Design review of a minibinder against an Endozoicomonas DUF5329 protein

The starting design was a 93-residue minibinder that rested its fifth helix, and part of its first, against a DUF5329 domain-containing protein from Endozoicomonas. All structures and binding outcomes described here were computed, not measured.

Target sequence: MKIFSLTFLLLINISVLNNAYAETPSSEIDHLIAYVARSNCDFIRNGSSHPSSEAVEHMQNKYKYFRKKIKTAEQFIEMSASKSTLSGKPYWIKCPDRKEVPSQAWLLEELSRYRQNK

Starting binder sequence: MSNKEIVNLLLIVIRFLISNYGPDDPLLKELLSRAEEIKKNVDSENFAKDLREPAEKVKKYLEDRPEIKELYGPFYDEMKDMVNQVLKELEKM

The two are predicted to dock like this:
Amino acid sequence: MKIFSLTFLLLINISVLNNAYAETPSSEIDHLIAYVARSNCDFIRNGSSHPSSEAVEHMQNKYKYFRKKIKTAEQFIEMSASKSTLSGKPYWIKCPDRKEVPSQAWLLEELSRYRQNK
Amino acid sequence: MSNKEIVNLLLIVIRFLISNYGPDDPLLKELLSRAEEIKKNVDSENFAKDLREPAEKVKKYLEDRPEIKELYGPFYDEMKDMVNQVLKELEKM
């Protein structure tokens, strides 16, 4: 009648180990902001081109404004860095020697890389 | 951009300013009325001529009121971009 105790203990341990290495959403968001800050890319918002320093400031202001709603890095990207809140128009990134890409896709790719390399 | 998209971009800015900053400002109410009237006939040969002055007045409205940037930071940035886009599109005409 004591075989159940050992099997139950093994199942619990597997679940706990999988949760030990998760990064916080805050560290992911800080990484994305730093990635934008160190880029040599222009950020296009409502038809105007902005250097990365202005893009960071804008993203941080939106993050502050939407702080109560933003719980994940994906929400940060969507609400702070993907499109104009007023016009709904997508933001674009233009890096040297590369074609324009949507800001959302560019940041989601970096988020994926960050998660893979931790 | 189509003419309808251009005037709608300006209307979004004017409506934001009325709703959030100056609901009783007669200049904003006048600009709203003028832009809405222009929207009723976006195919007019006078579209660009008629919309340029309201767009310039909205731009000046934002520039003259630095407290809007302090109060509405990221939306001020977006409104400036949107008005500049309107003016850039009108210059092409």

From helix 1, binder Ile12 and Phe16 touched target Leu86, a loop residue. On helix 5, binder Pro74 lay against Asn61 and Lys62 of a target helix, binder Phe75 against target Tyr65, Thr85 and Leu86, and binder Met82 against target Asn46, Leu86 and Ser87. The polar contacts came from binder Asp77, Glu78, Asp81 and Lys88, also on helix 5.

1. The P74L mutant was predicted to bind worse than the starting design. Leucine kept the proline's contacts with target Asn61 and Lys62 and reached Tyr65 as well, so the contacts did not explain the decline. Proline may have helped by restraining the local backbone.

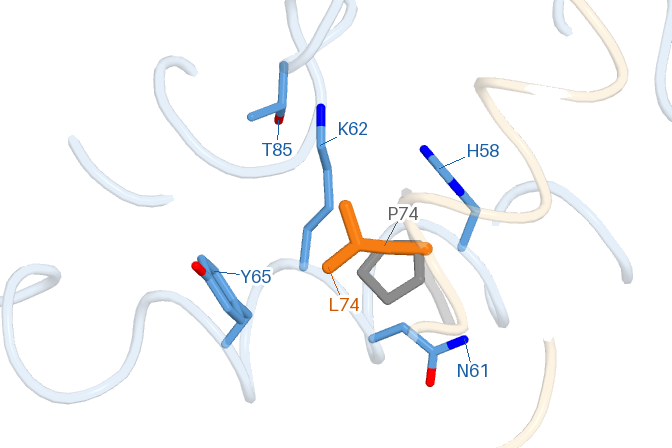
P74L is shown with the old side chain in gray, the new one in orange and target residues, including Asn61, Lys62 and Tyr65, in blue. Each close-up shows one of several predicted models, with close polar atoms joined by dashes; some don't hold up in repeat predictions, and the text doesn't count them.

2. E78V was modelled as a far worse binder. Binder Glu78 had formed a salt bridge with target Lys62, hydrogen bonds with Ser84 and Tyr91, and further bonds to the backbone of target Thr85 and Leu86, while nestling against that loop. Short, nonpolar valine could supply none of those bonds, and the mutant could not be placed reliably on the target.

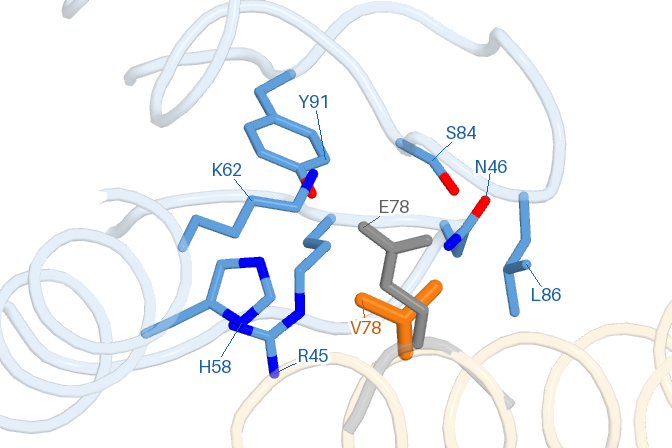
E78V is overlaid on the earlier design's pose, near target Lys62, Ser84, Leu86 and Tyr91.

3. According to the prediction, E78G bound far worse than the running best. Glycine removed the side chain altogether, and no dependable binding arrangement emerged. Since glycine could hardly have crowded the site, the missing carboxylate was the likelier cause of both this result and the last.

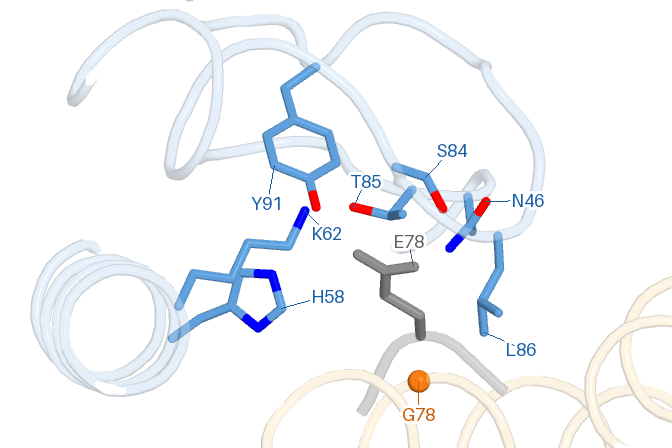
E78G is shown with target Lys62, Ser84, Thr85, Leu86 and Tyr91.

4. With D77N/E78Q, the complex was expected to form far less readily. Both acids became neutral amides, altering binder Asp77, which had hydrogen-bonded to target His58, and removing the charge that had paired with target Lys62. The mutant's position was uncertain, and this pair alone could not show which mutation mattered.

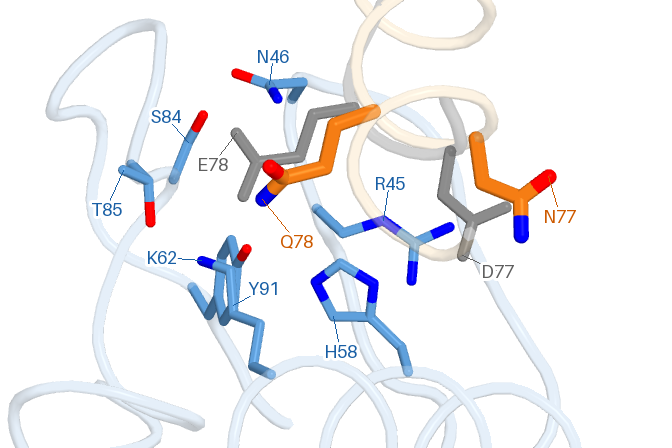
D77N/E78Q is overlaid on the earlier design's pose, near target His58, Lys62, Ser84 and Tyr91.

5. In the D77R/E78R mutant, predicted recognition of the target was far poorer. Long, positive side chains replaced the acids that had faced target His58 and Lys62. Repulsion and crowding were both plausible, though there was no trustworthy complex in which to check either.

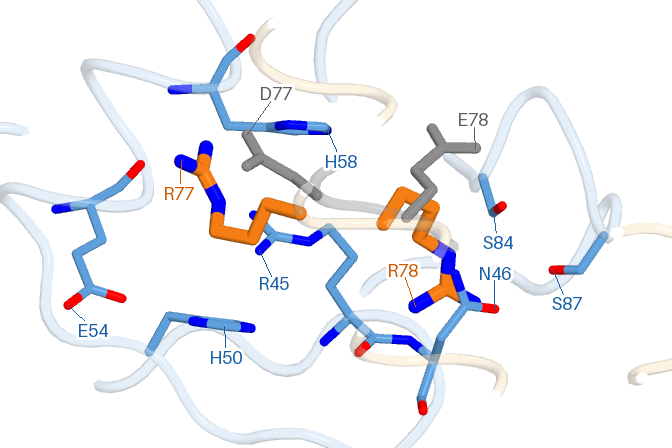
D77R/E78R is overlaid on the earlier design's pose, near target Arg45, His58 and Ser84.

6. P74E severely impaired computed binding. Glutamate still lay against target Asn61 and Lys62, but contacts disappeared further along the helix: binder Asp77 lost its bond to target His58, binder Glu78 its packing against target Leu86, and binder Lys88 its bond to the backbone of target Gly47. Together with P74L, this suggested that proline helped set how helix 5 met the target.

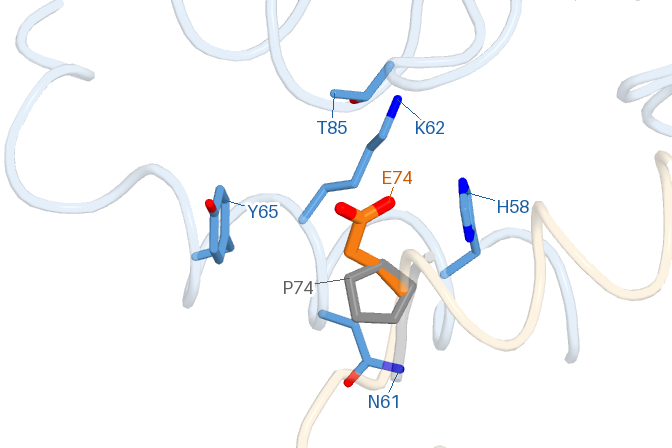
P74E is shown with target His58, Asn61, Lys62 and Tyr65.

7. The E78Q mutant bound far worse in the prediction, with no credible placement on the target. Glutamine has nearly the shape of glutamate, but it cannot form the salt bridge to target Lys62, and it swaps an acceptor oxygen for a donor group. This mutation was enough to account for mutant 4, and it pointed to a need for the charged carboxylate itself.

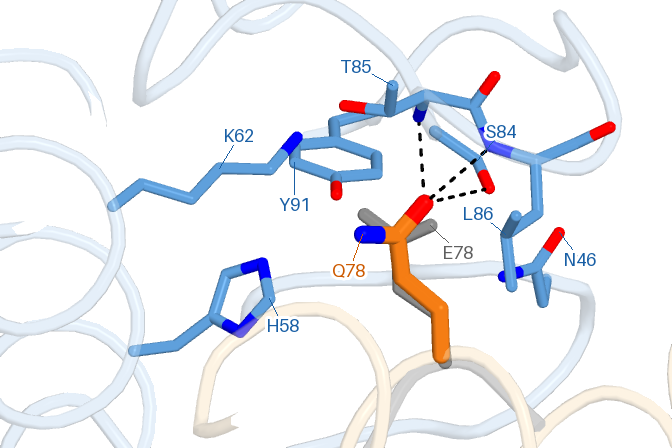
E78Q is shown with target Lys62, Ser84, Thr85, Leu86 and Tyr91.

8. D77F/D81N came out as a far worse predicted binder. Binder Asp81 had made a salt bridge with Arg45 and a hydrogen bond with His50, both on target strands. Asparagine removed that charge, while phenylalanine could not replace the bond from binder Asp77 to target His58. The modelled complex was unreliable, and either mutation could have been responsible.

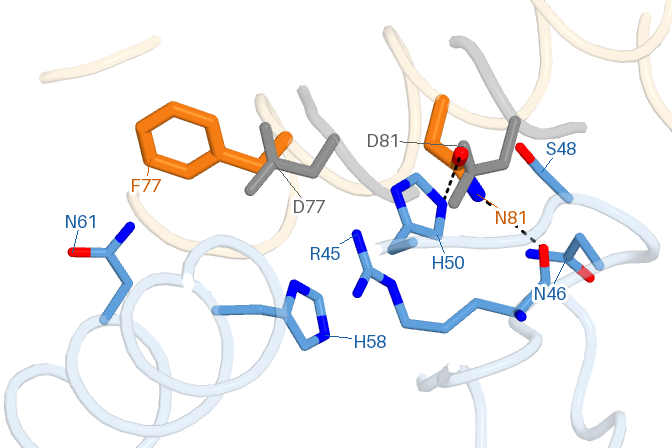
D77F/D81N is shown with target Arg45, Ser48, His50 and His58.

9. According to the prediction, V13P bound worse than the running best. Neither residue made steady contact with the target, but proline probably distorted helix 1 between the contacting residues Ile12 and Phe16. Binder Ile12 gained contact with target Ser87 and binder Gln85 with target Gly47, while binder Lys88 lost its bond to that glycine's backbone.

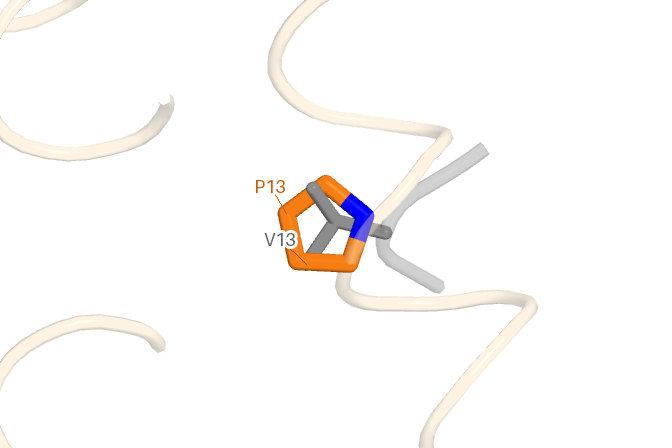
V13P is shown with no target residue close enough to be drawn.

10. With Q85T/K88R, the complex was expected to form more readily. Binder Gln85 had only grazed target Asn46 and Gly47, whereas threonine hydrogen-bonded to the Asn46 backbone and to target Ser48. Arginine kept the lysine's bond to the Gly47 backbone. Binder Asp81 also gained a backbone hydrogen bond to target Ser48, and binder Ile12 reached target Ser87. A short hydroxyl side chain seemed well suited to this polar loop, although neither mutation was tested alone. Both were carried forward in the new running best.

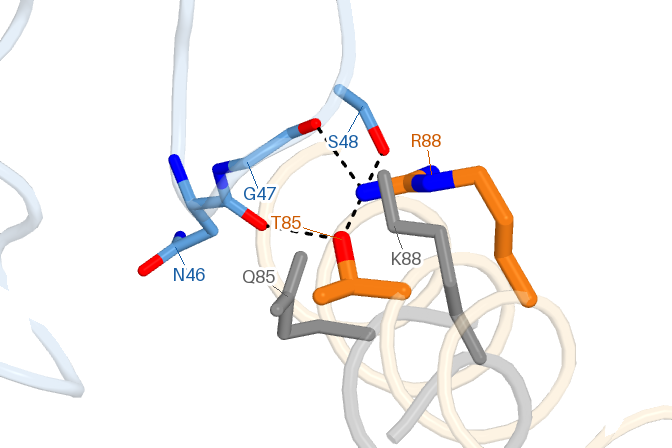
Q85T/K88R is shown with target Asn46, Gly47 and Ser48.

11. In the D77G mutant, modelled recognition was far poorer than in the new running best. The hydrogen bond to target His58 vanished, leaving only a glancing contact with target Arg45. Glycine also tends to loosen helices, so some of the cost may have come from unsettling the backbone beside binder Glu78.

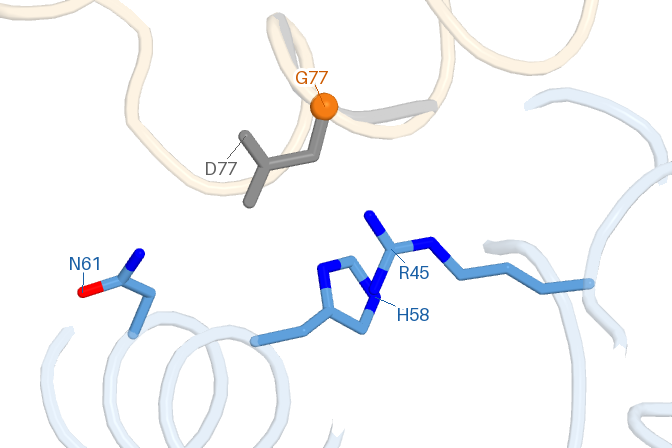
D77G is shown with target Arg45, His58 and Asn61.

12. D81S greatly impaired predicted binding. Aspartate had held the salt bridge to target Arg45 and hydrogen bonds to Ser48 and His50, but serine merely brushed these residues. Binder Met82 also lost contact with target Ser87, though binder Glu78 gained contact with target His58. Serine apparently lacked the charge and reach that these strands called for, a reading consistent with mutant 8.

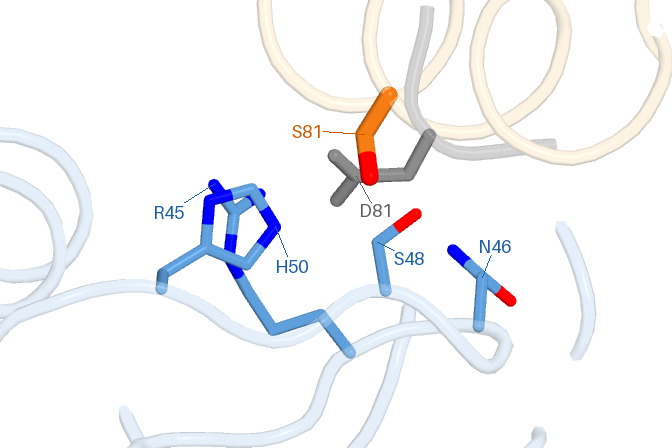
D81S is shown with target Arg45, Asn46, Ser48 and His50.

13. The I12K/E78H mutant was predicted to bind far worse, and its placement was unresolved. Lysine put a charge where binder Ile12 had rested against target Leu86 and Ser87, and histidine replaced the carboxylate with a ring. The earlier single mutations at binder position 78 suggested that histidine could explain the drop, leaving the effect of lysine unknown.

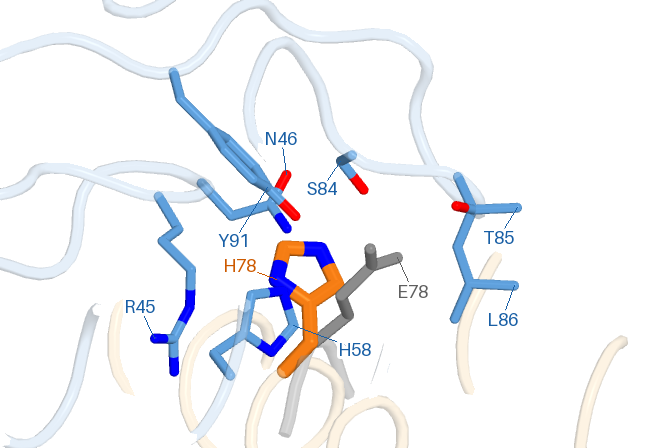
E78H is overlaid on the earlier design's pose, near target Ser84, Thr85, Leu86 and Tyr91.

14. F75L was modelled as a better binder. Leucine touched target Tyr65, Thr85 and Leu86, just as phenylalanine had, so no new partner explained the gain. The smaller, still hydrophobic side chain may have fitted more comfortably between the target's helix and loop. F75L joined Q85T/K88R in the running best.

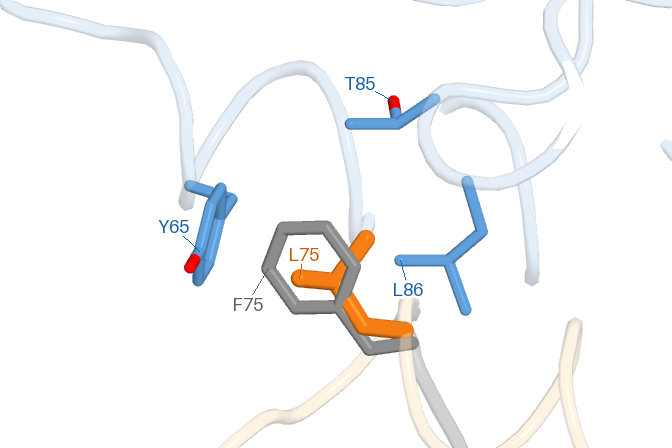
F75L is shown with target Tyr65, Thr85 and Leu86.

15. According to the prediction, D77W/R88K bound far worse than the running best. Binder Asp77 by now only skimmed target Arg45, His58 and Asn61, and tryptophan skimmed Arg45 alone. Binder Arg88 had bonded to target Ser48 and the Gly47 backbone, whereas lysine scarcely reached Gly47. Binder Met79 gained contact with target Leu86, and binder Met82 lost target Ser87. The cost of the bulky ring could not be separated from that of the lost bonds.

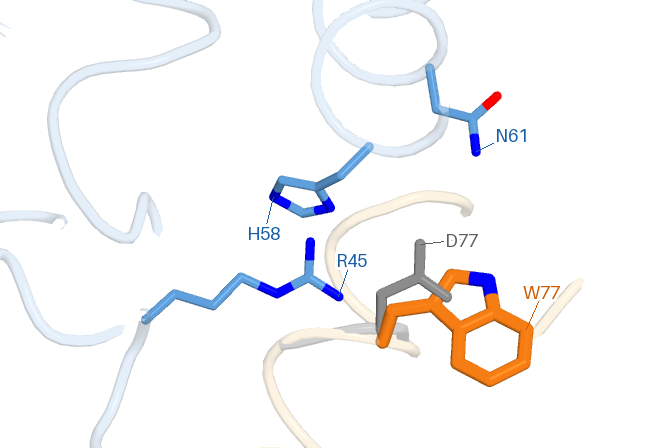
D77W is shown with target Arg45, His58 and Asn61.

16. With E78D/R88L, the complex was expected to form far less readily. Aspartate kept the bonds to target Ser84, Tyr91 and the Thr85 backbone, but lost the Lys62 salt bridge and the Leu86 backbone bond, presumably because it was a carbon shorter. Leucine gave up the arginine's bonds to target Gly47 and Ser48. Binder Ile12 also lost target Ser87, while binder Met79 gained target Leu86. Both mutations removed polar contacts, so neither could take sole blame.

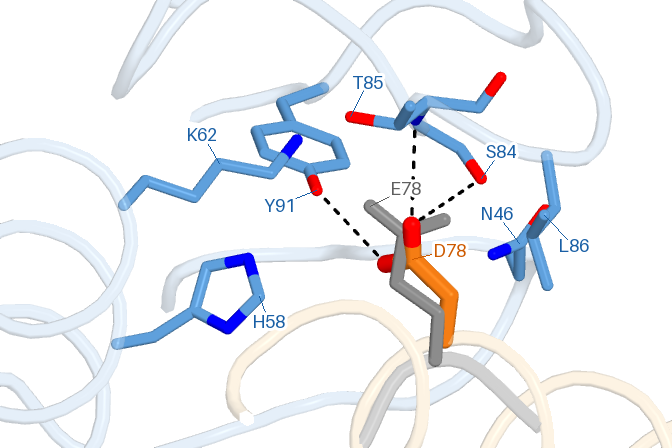
E78D is shown with target Lys62, Ser84, Thr85, Leu86 and Tyr91.

17. In the F16M/L75I mutant, computed recognition was far poorer than in the running best. Methionine preserved the contact with target Leu86. Isoleucine kept target Thr85 and Leu86 but lost Tyr65, perhaps because it branches closer to the backbone than leucine. Removing the aromatic ring at binder position 16 may also have contributed.

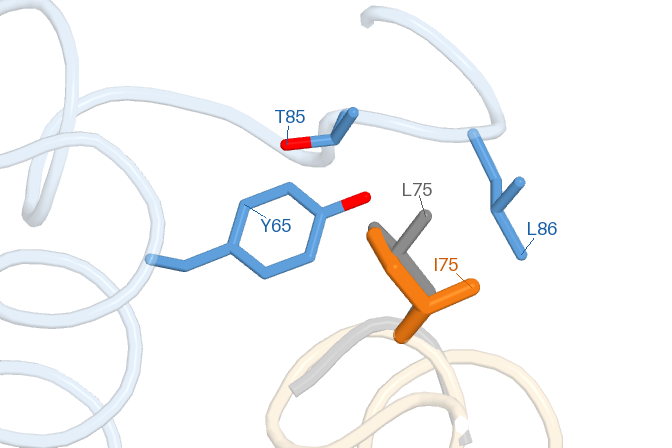
L75I is shown with target Tyr65, Thr85 and Leu86.

The best design overall was mutant 14, carrying F75L/Q85T/K88R. It was predicted to bind far better than the starting design, and its interface was modelled with confidence.

Final binder sequence: MSNKEIVNLLLIVIRFLISNYGPDDPLLKELLSRAEEIKKNVDSENFAKDLREPAEKVKKYLEDRPEIKELYGPLYDEMKDMVNTVLRELEKM

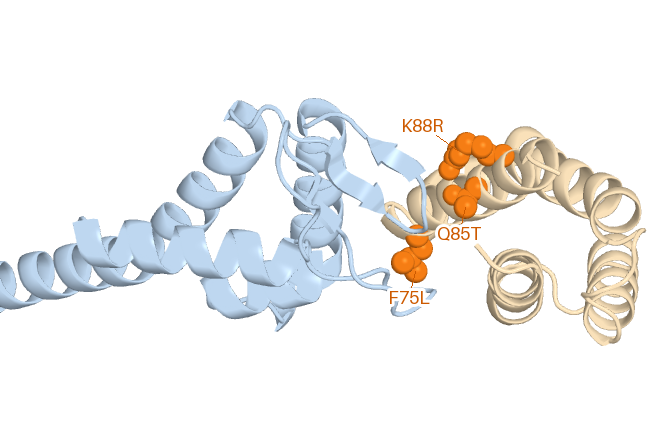
The final complex is shown with the target in pale blue, the binder in pale orange and the side chains changed by F75L/Q85T/K88R as orange spheres.

The predictions most consistently favored glutamate at binder position 78, where it joined target Lys62 and Tyr91 to the loop from Ser84 to Leu86. They also favored aspartate at 81, facing target Arg45 and His50, along with proline at 74 and aspartate at 77, although the latter made little contact in the final design. Hydrophobic binder residues Ile12, Phe16, Leu75 and Met82 surrounded target Leu86, with leucine preferred to phenylalanine at 75. Binder Thr85 and Arg88 were favored as a pair, offering hydrogen bonds to the target stretch from Asn46 to Ser48. The predictions argued against removing the acids at binder positions 78 and 81, replacing Pro74, or introducing helix breakers such as glycine at 77 and proline at 13.